Design review of a minibinder against ribosomal protein bS6

The target is small ribosomal subunit protein bS6 from Actinomycetota.

Target sequence: MRHYELMVILDPSLDERTVAPSLENFLNVIRNDGGSVEKVDVWGRRRLAYEIDKQAEGIYVVLDLNSEPASVKELDRQLNLNETVLRTKVLRRVVEPRKAARVARAAAKAKNRPEASV

Starting binder sequence: GVEVFVDDDAVSVSSTAKSERQAYRIMDAVKKELREMGGKYHFLERVVRNKSDDHSSNYSLKLFAFPQQ

This is the structural model for those sequences.
């Protein structure tokens, strides 16, 4: 099992309150293979990070998954067949790539810096 | 601590902070580091206050960095 983060951008016309329930059938792909859904984080409607079919907005959902690689790939495939899904992005936790280590050190340094009282 | 997720050139960072100010400071440090590595990114930021009352860290942060084309 590996830790994945899956970002899903949905049709902005959807009701944000129905987004997490509507994803439950898709998430069973992960659960049926012995994985787990650690978090479903509905960010809400946001401007798109990059152009998607000339859409200006989408509903962003971020999923924290513990899954086999094949299961998250199948989940991603099924999501992309759904007309309400504008885009997905699968990110994997990386232990020691040079880029990830530099980013982690920068974040940790900033986190541990004493806060100014001003 | 700090969790980092990667796909191709995209990066996601998760951490906690004691305040909103610290959360944005952490995310700004990550943005600076990514820029120093020569990357151009579009950033998405989220800061959420945690419900727990027994931690020294009251906020969760998430930063996505997607390559700009």
């Amino acid at each position: 099992m590996r830790h994945y983060e899956l970002m899903v951008i949905l049709d902005p016309s959807l009701d944000e309150r129905t987004v997490a329930p509507s994803l439950e059938n898709f998430l069973n792909v992960i659960r049926n293979d012995g994985g787990s859904v650690e978090k479903v984080d509905v960010w809400g409607r946001r401007r798109l990070a990059y152009e998607i079919d000339k859409q200006a907005e989408g509903i962003y959902v971020v999923l924290d998954l513990n899954s086999e690689p094949a299961s998250v790939k199948e989940l991603d495939r099924q999501l992309n067949l759904n007309e309400t899904v504008l885009r997905t992005k699968v990110l994997r936790r990386v232990v020691e790539p040079r880029k990830a280590a530099r980013v982690a050190r920068a974040a940790a340094k900033a986190k541990n810096r004493p806060e100014a009282s001003v | 601590g700090v969790e980092v997720f990667v796909d191709d050139d995209a990066v996601s960072v998760s951490s906690t902070a004691k305040s909103e100010r610290q959360a944005y400071r952490i995310m700004d440090a990550v943005k600076k580091e990514l820029r120093e590595m020569g990357g151009k990114y579009h950033f998405l930021e989220r800061v959420v206050r945690n419900k727990s009352d027994d931690h020294s860290s009251n906020y969760s942060l998430k930063l996505f960095a997607f390559p700009q084309q």

All structures and binding changes described here are computational predictions, not experimental observations.

The first variant changes F to L at position 64, in the binder's fourth strand, where F64 rests against target E5, M7, W43 and V62. In the prediction, the mutation appears neutral, so the starting design remains the reference, the best design so far and the basis of each new variant. L64 touches only target W43, which suggests that the ring's wider reach is dispensable.

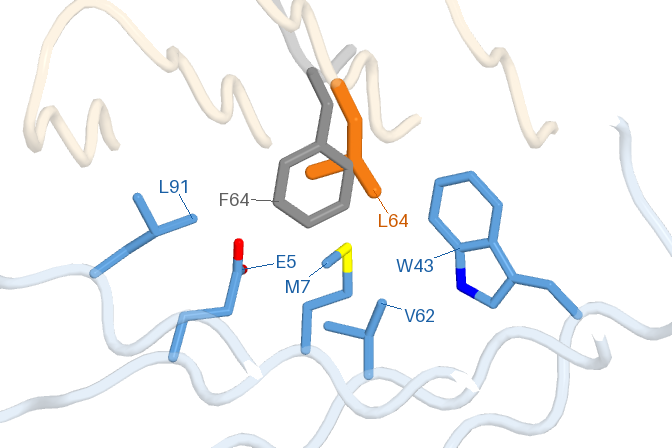
F to L at position 64 beside target E5, M7, W43, V62 and L91, with the old side chain gray, the new one orange and target residues blue. In every panel, a dashed line is a polar contact in that particular model; a bond that most other predictions lack is treated as absent in the text.

The next variant combines V to I at position 6, E to F at 33 and Y to H at 41. First-strand V6 pairs its backbone with target R92 and touches V94 and A100. Helical E33 forms a salt bridge with target R102 and touches A106, while third-strand Y41 hydrogen-bonds to target K99. This variant is predicted to bind about as well as the reference. I6 adds contact with target K99, F33 trades the salt bridge for contact with target V103, and H41 has no steady partner. Gains and losses may cancel.

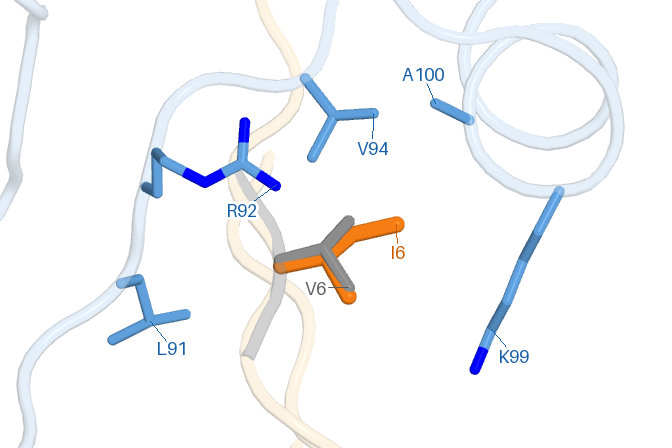
V to I at position 6, with target L91, R92, V94, K99 and A100.

F to A at position 64 removes the ring that meets target E5, M7, W43 and V62. The computed result is essentially unaltered binding. A64 still touches target M7 and W43, again suggesting that bulk is optional here.

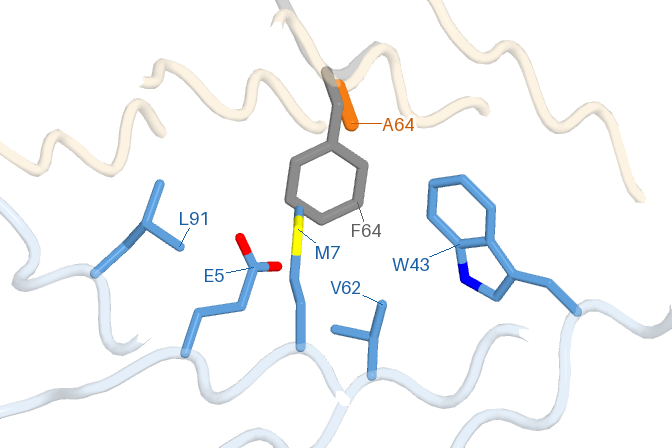
F to A at position 64, with target E5, M7, W43, V62 and L91.

T to Q at position 16 alters a second-strand residue that hydrogen-bonds to target K111 through both backbone and side chain. Following the mutation, the modelled complex binds about the same. Q16 keeps only the backbone bond, so the threonine hydroxyl probably adds little.

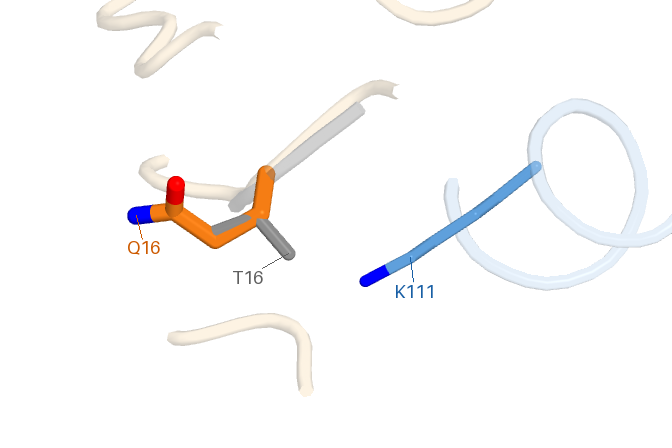
T to Q at position 16, with target K111.

F to I at position 5 comes with S to D at 15 and Q to L at 68. First-strand F5 lies across target H3 to E5 and L91 to R93, second-strand S15 hydrogen-bonds to target K111, and loop residue Q68 has no steady partner. The set seems neutral for predicted binding. I5 retains target E5, L91 and R93, D15 forms a salt bridge with target K111, and L68 stays unengaged. The new charge pair may offset the reduced packing.

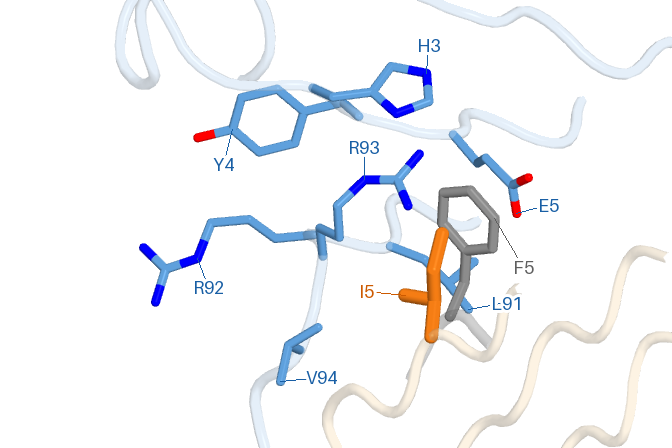
F to I at position 5, with target H3 to E5 and L91 to V94.

Another variant makes V to Q at position 11, S to Y at 12 and K to Y at 62. In the second strand, V11 touches target K99 and S12 hydrogen-bonds to target E5. Fourth-strand K62 forms a salt bridge with that same glutamate and touches target W43. Predicted affinity worsens. The binder cannot be placed reliably, so its new contacts are unknown. Bulky rings replacing the partners of target E5 are a plausible cause, but no mutation is isolated.

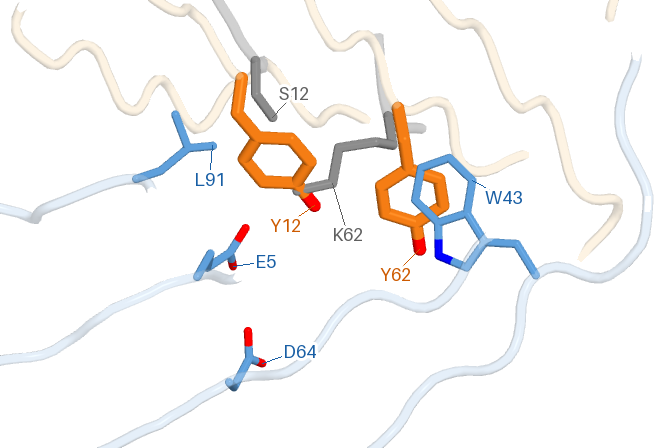
K to Y at position 62 and S to Y at 12, with target E5, W43, D64 and L91.

V to I at position 2 enlarges a loop residue that sits against A104, A107 and A108 on a target helix. In the model, this appears to boost binding, and the variant becomes the reference. I2 touches target A107, A108 and K111, so the extra carbon may improve nonpolar packing farther along the helix. The gain comes even though binder D7 loses its salt bridge to target K89.

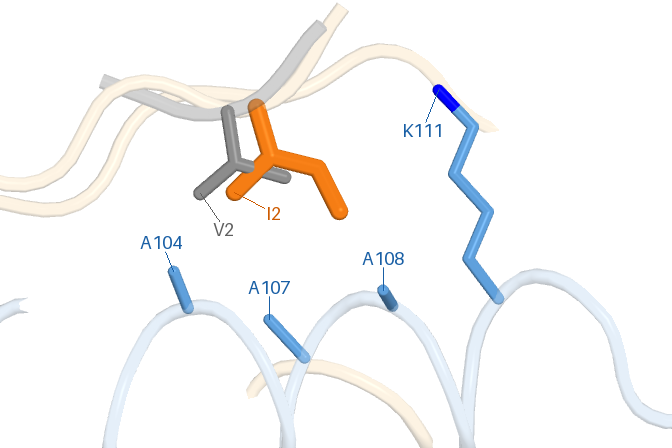
V to I at position 2, with target A104, A107, A108 and K111.

Next come S to D at position 12, L to F at 44 and F to D at 66, all in the binder's strands. S12 contacts target E5 and L91, L44 meets target M7, A49 and Y60, and F66 meets target M7 and K89. The variant is predicted to be a far worse binder than the reference. No dependable bound structure emerges. D12 might repel target E5, F44 might crowd its site, and D66 removes nonpolar surface, but this variant cannot separate those effects.

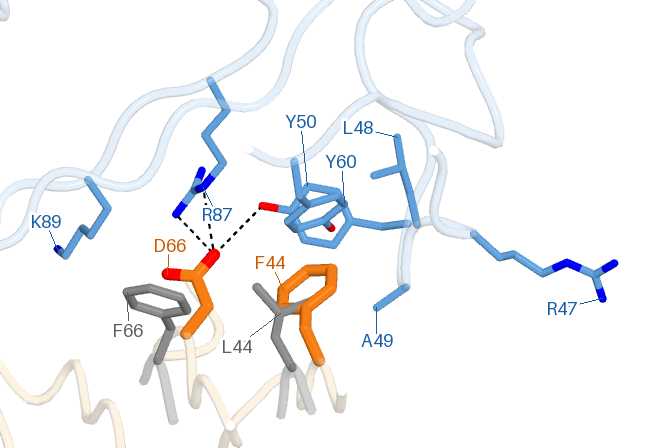
L to F at position 44 and F to D at 66, with target R47 to Y50, Y60, R87 and K89.

D to L at position 9 replaces a loop residue that forms a salt bridge with target K99. The mutation produces weaker predicted binding. L9 only grazes that lysine, and binder S15 loses its hydrogen bond to target K111. The missing charge pair is the likeliest explanation.

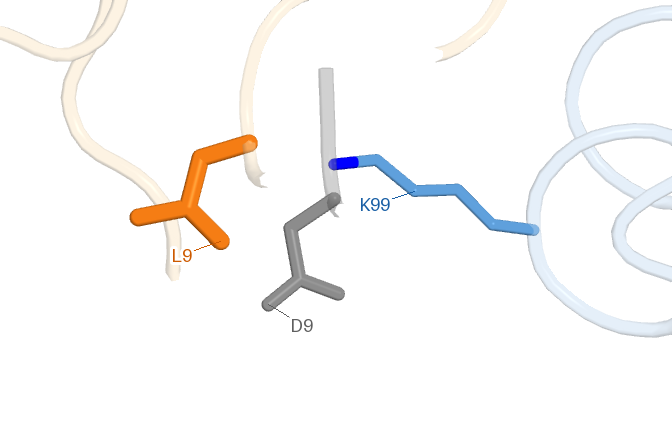
D to L at position 9, with target K99.

R to K at position 21, in the binder's helix, changes a salt-bridge partner of target E115. Afterward, the complex shows essentially unchanged computed binding. K21 makes no lasting target contact, suggesting that this bridge matters little.

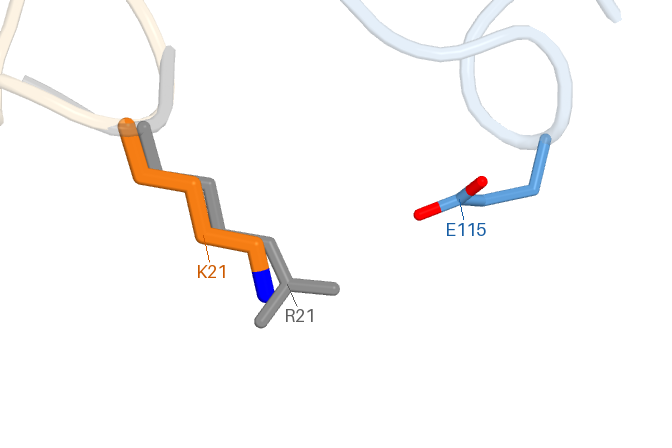
R to K at position 21, with target E115.

M to V at position 37 shortens a helix residue lying against target K99 and R102. This seems to hurt predicted binding. V37 reaches only target R102. Methionine's length probably lets it cover the nonpolar stems of both residues, and valine is also less suited to a helix.

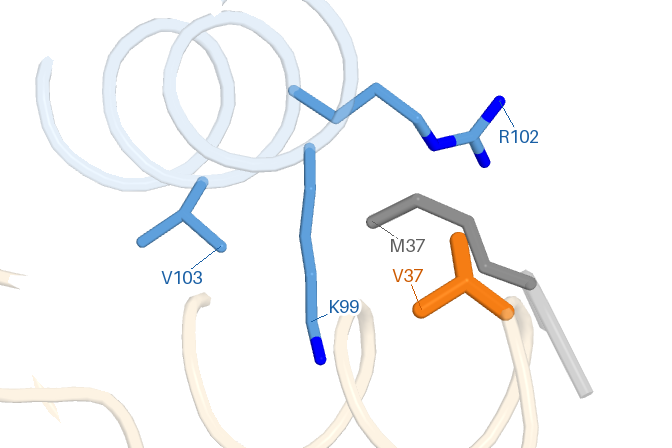
M to V at position 37, with target K99, R102 and V103.

L to I at position 44 moves the branch point of a third-strand side chain touching target M7, A49 and Y60. Predicted affinity improves, and I44 joins I2 in the reference. I44 keeps target M7 and Y60 and exchanges A49 for W43. Branching nearer the backbone suits a strand and may fit this aromatic patch more closely.

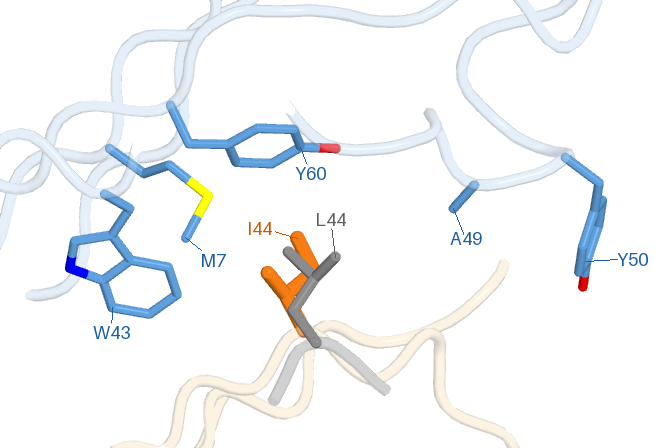
L to I at position 44, with target M7, W43, A49, Y50 and Y60.

Q to R at position 22 changes a helix residue that leans on target K111 and hydrogen-bonds to its backbone. In the prediction, this appears to compromise binding severely. R22 bonds to the backbone of target K111 and R113, while binder V6 loses the backbone pairing it has with target V94 in the reference. The local contacts do not explain the loss, though added positive charge beside a basic stretch may contribute.

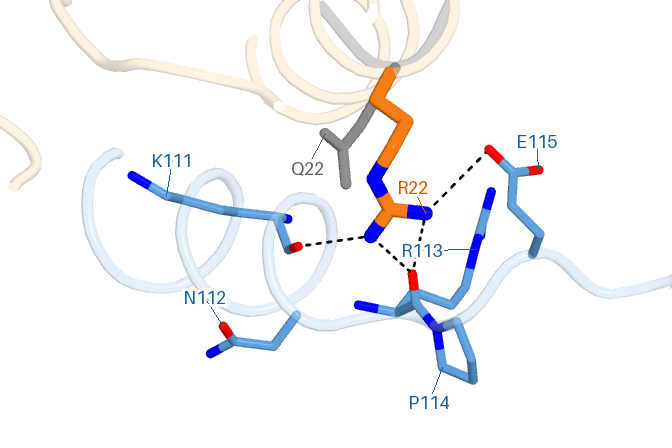
Q to R at position 22, with target K111 to E115.

H to R at position 42 replaces a third-strand residue that touches target A49. This variant is modelled as a far worse binder than the reference. R42 lies against target Y50 and E51, and binder D7 loses a hydrogen bond to the backbone of target R92. The long, charged side chain may shift how the sheet sits.

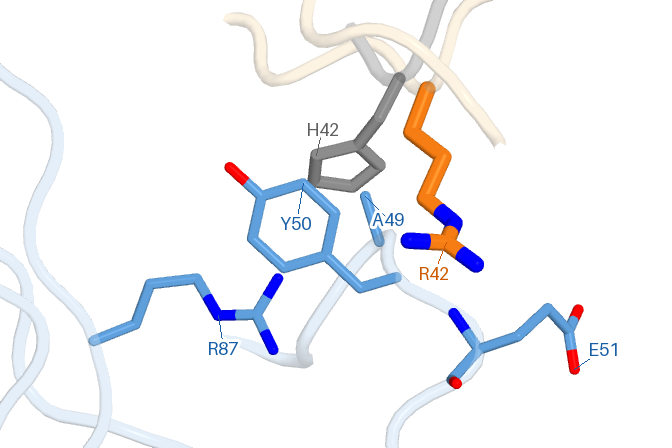
H to R at position 42, with target A49, Y50, E51 and R87.

I to V at position 44 trims the side chain touching target M7, W43 and Y60. It leaves predicted binding about the same, and I44 stays. V44 keeps those partners, consistent with early branching mattering more than size.

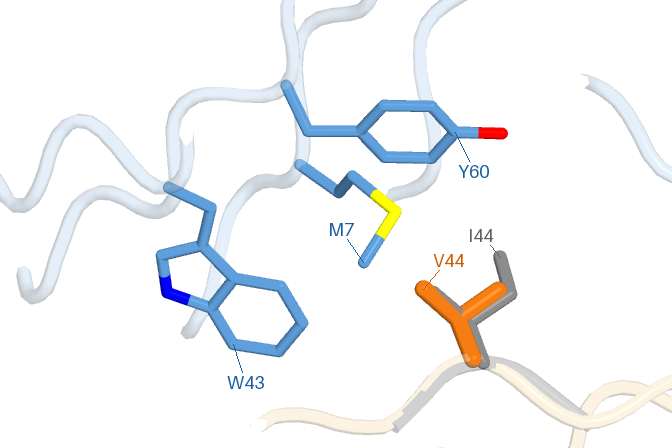
I to V at position 44, with target M7, W43 and Y60.

F to Y at position 5 comes with D to S at 53 and S to E at 57. F5 now lies along target R93, V94 and V95, while the two loop residues have no steady partners. Following these mutations, the complex shows improved predicted binding, and all three enter the reference. Y5 keeps the same neighbors, S53 stays unengaged, and E57 forms a salt bridge with target K111. That bridge is a plausible cause, though none of the mutations is tested alone.

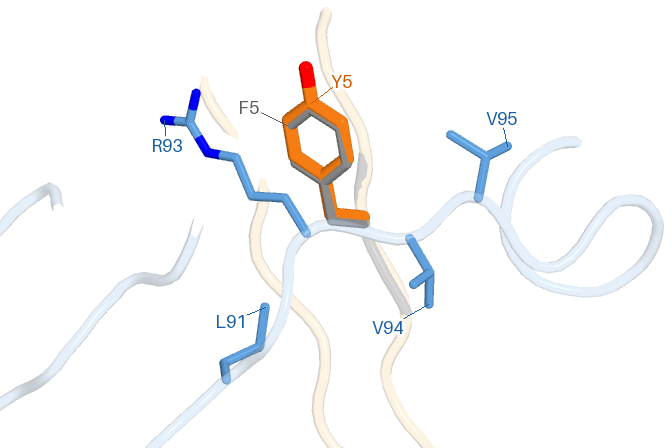
F to Y at position 5, with target L91, R93, V94 and V95.

F to D at position 66, now by itself, replaces the fourth-strand ring resting on target M7 and K89. It seems to hurt predicted binding badly. D66 forms a salt bridge with target R87, but the ring's contacts disappear, as does the backbone pairing of binder V6 with target V94. A charge pair apparently cannot replace this packing, which may also help explain the earlier variant containing D66.

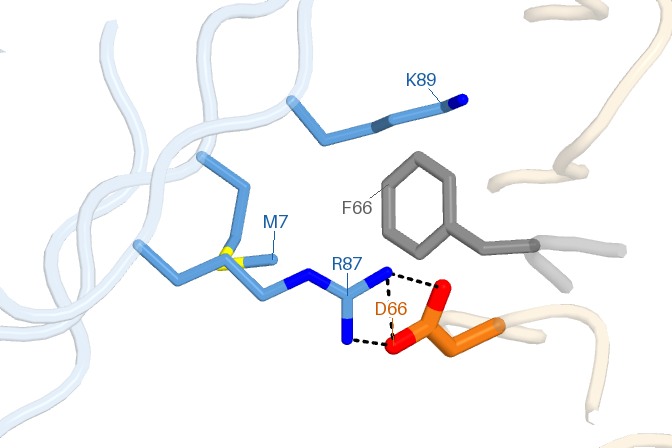
F to D at position 66, with target M7, R87 and K89.

The best design carries V to I at position 2, F to Y at 5, L to I at 44, D to S at 53 and S to E at 57. It is predicted to bind far better than the start, and its interface is modelled with confidence.

Final binder sequence: GIEVYVDDDAVSVSSTAKSERQAYRIMDAVKKELREMGGKYHFIERVVRNKSSDHSENYSLKLFAFPQQ

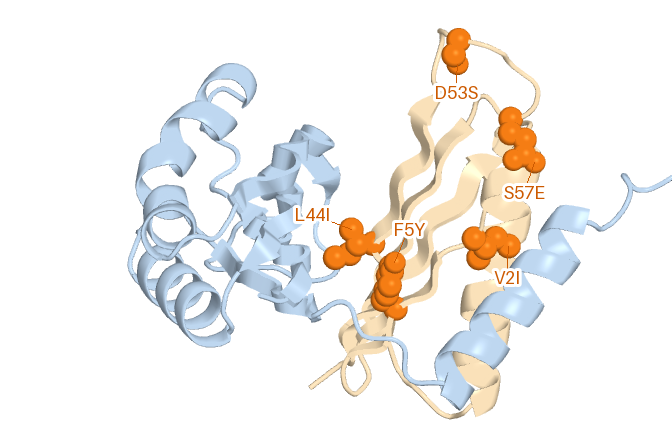
The final complex, with the target pale blue, the binder pale orange and side chains that differ from the start as orange spheres.

The predictions favor a binder that covers the target's sheet around M7, W43 and Y60, pairs a strand with target V94 through binder V6, and follows the target helix from K99 to K111. Against the sheet, they favor isoleucine or valine at binder position 44 and a nonpolar ring at 66, while 64 tolerates smaller side chains. Along the helix, they favor isoleucine at binder position 2, a long side chain such as methionine at 37, and an acid at 9 facing target K99. Adding E57 near target K111, and keeping S12 and K62 beside target E5, are supported only by combined mutations.

The predictions argue against arginine at binder positions 22 and 42, aspartate at 66, leucine at 9 and valine at 37. A new hydrogen bond or salt bridge is not enough by itself: R22 and D66 each gain one, yet in both variants the strand pairing with target V94 is lost and predicted binding falls sharply.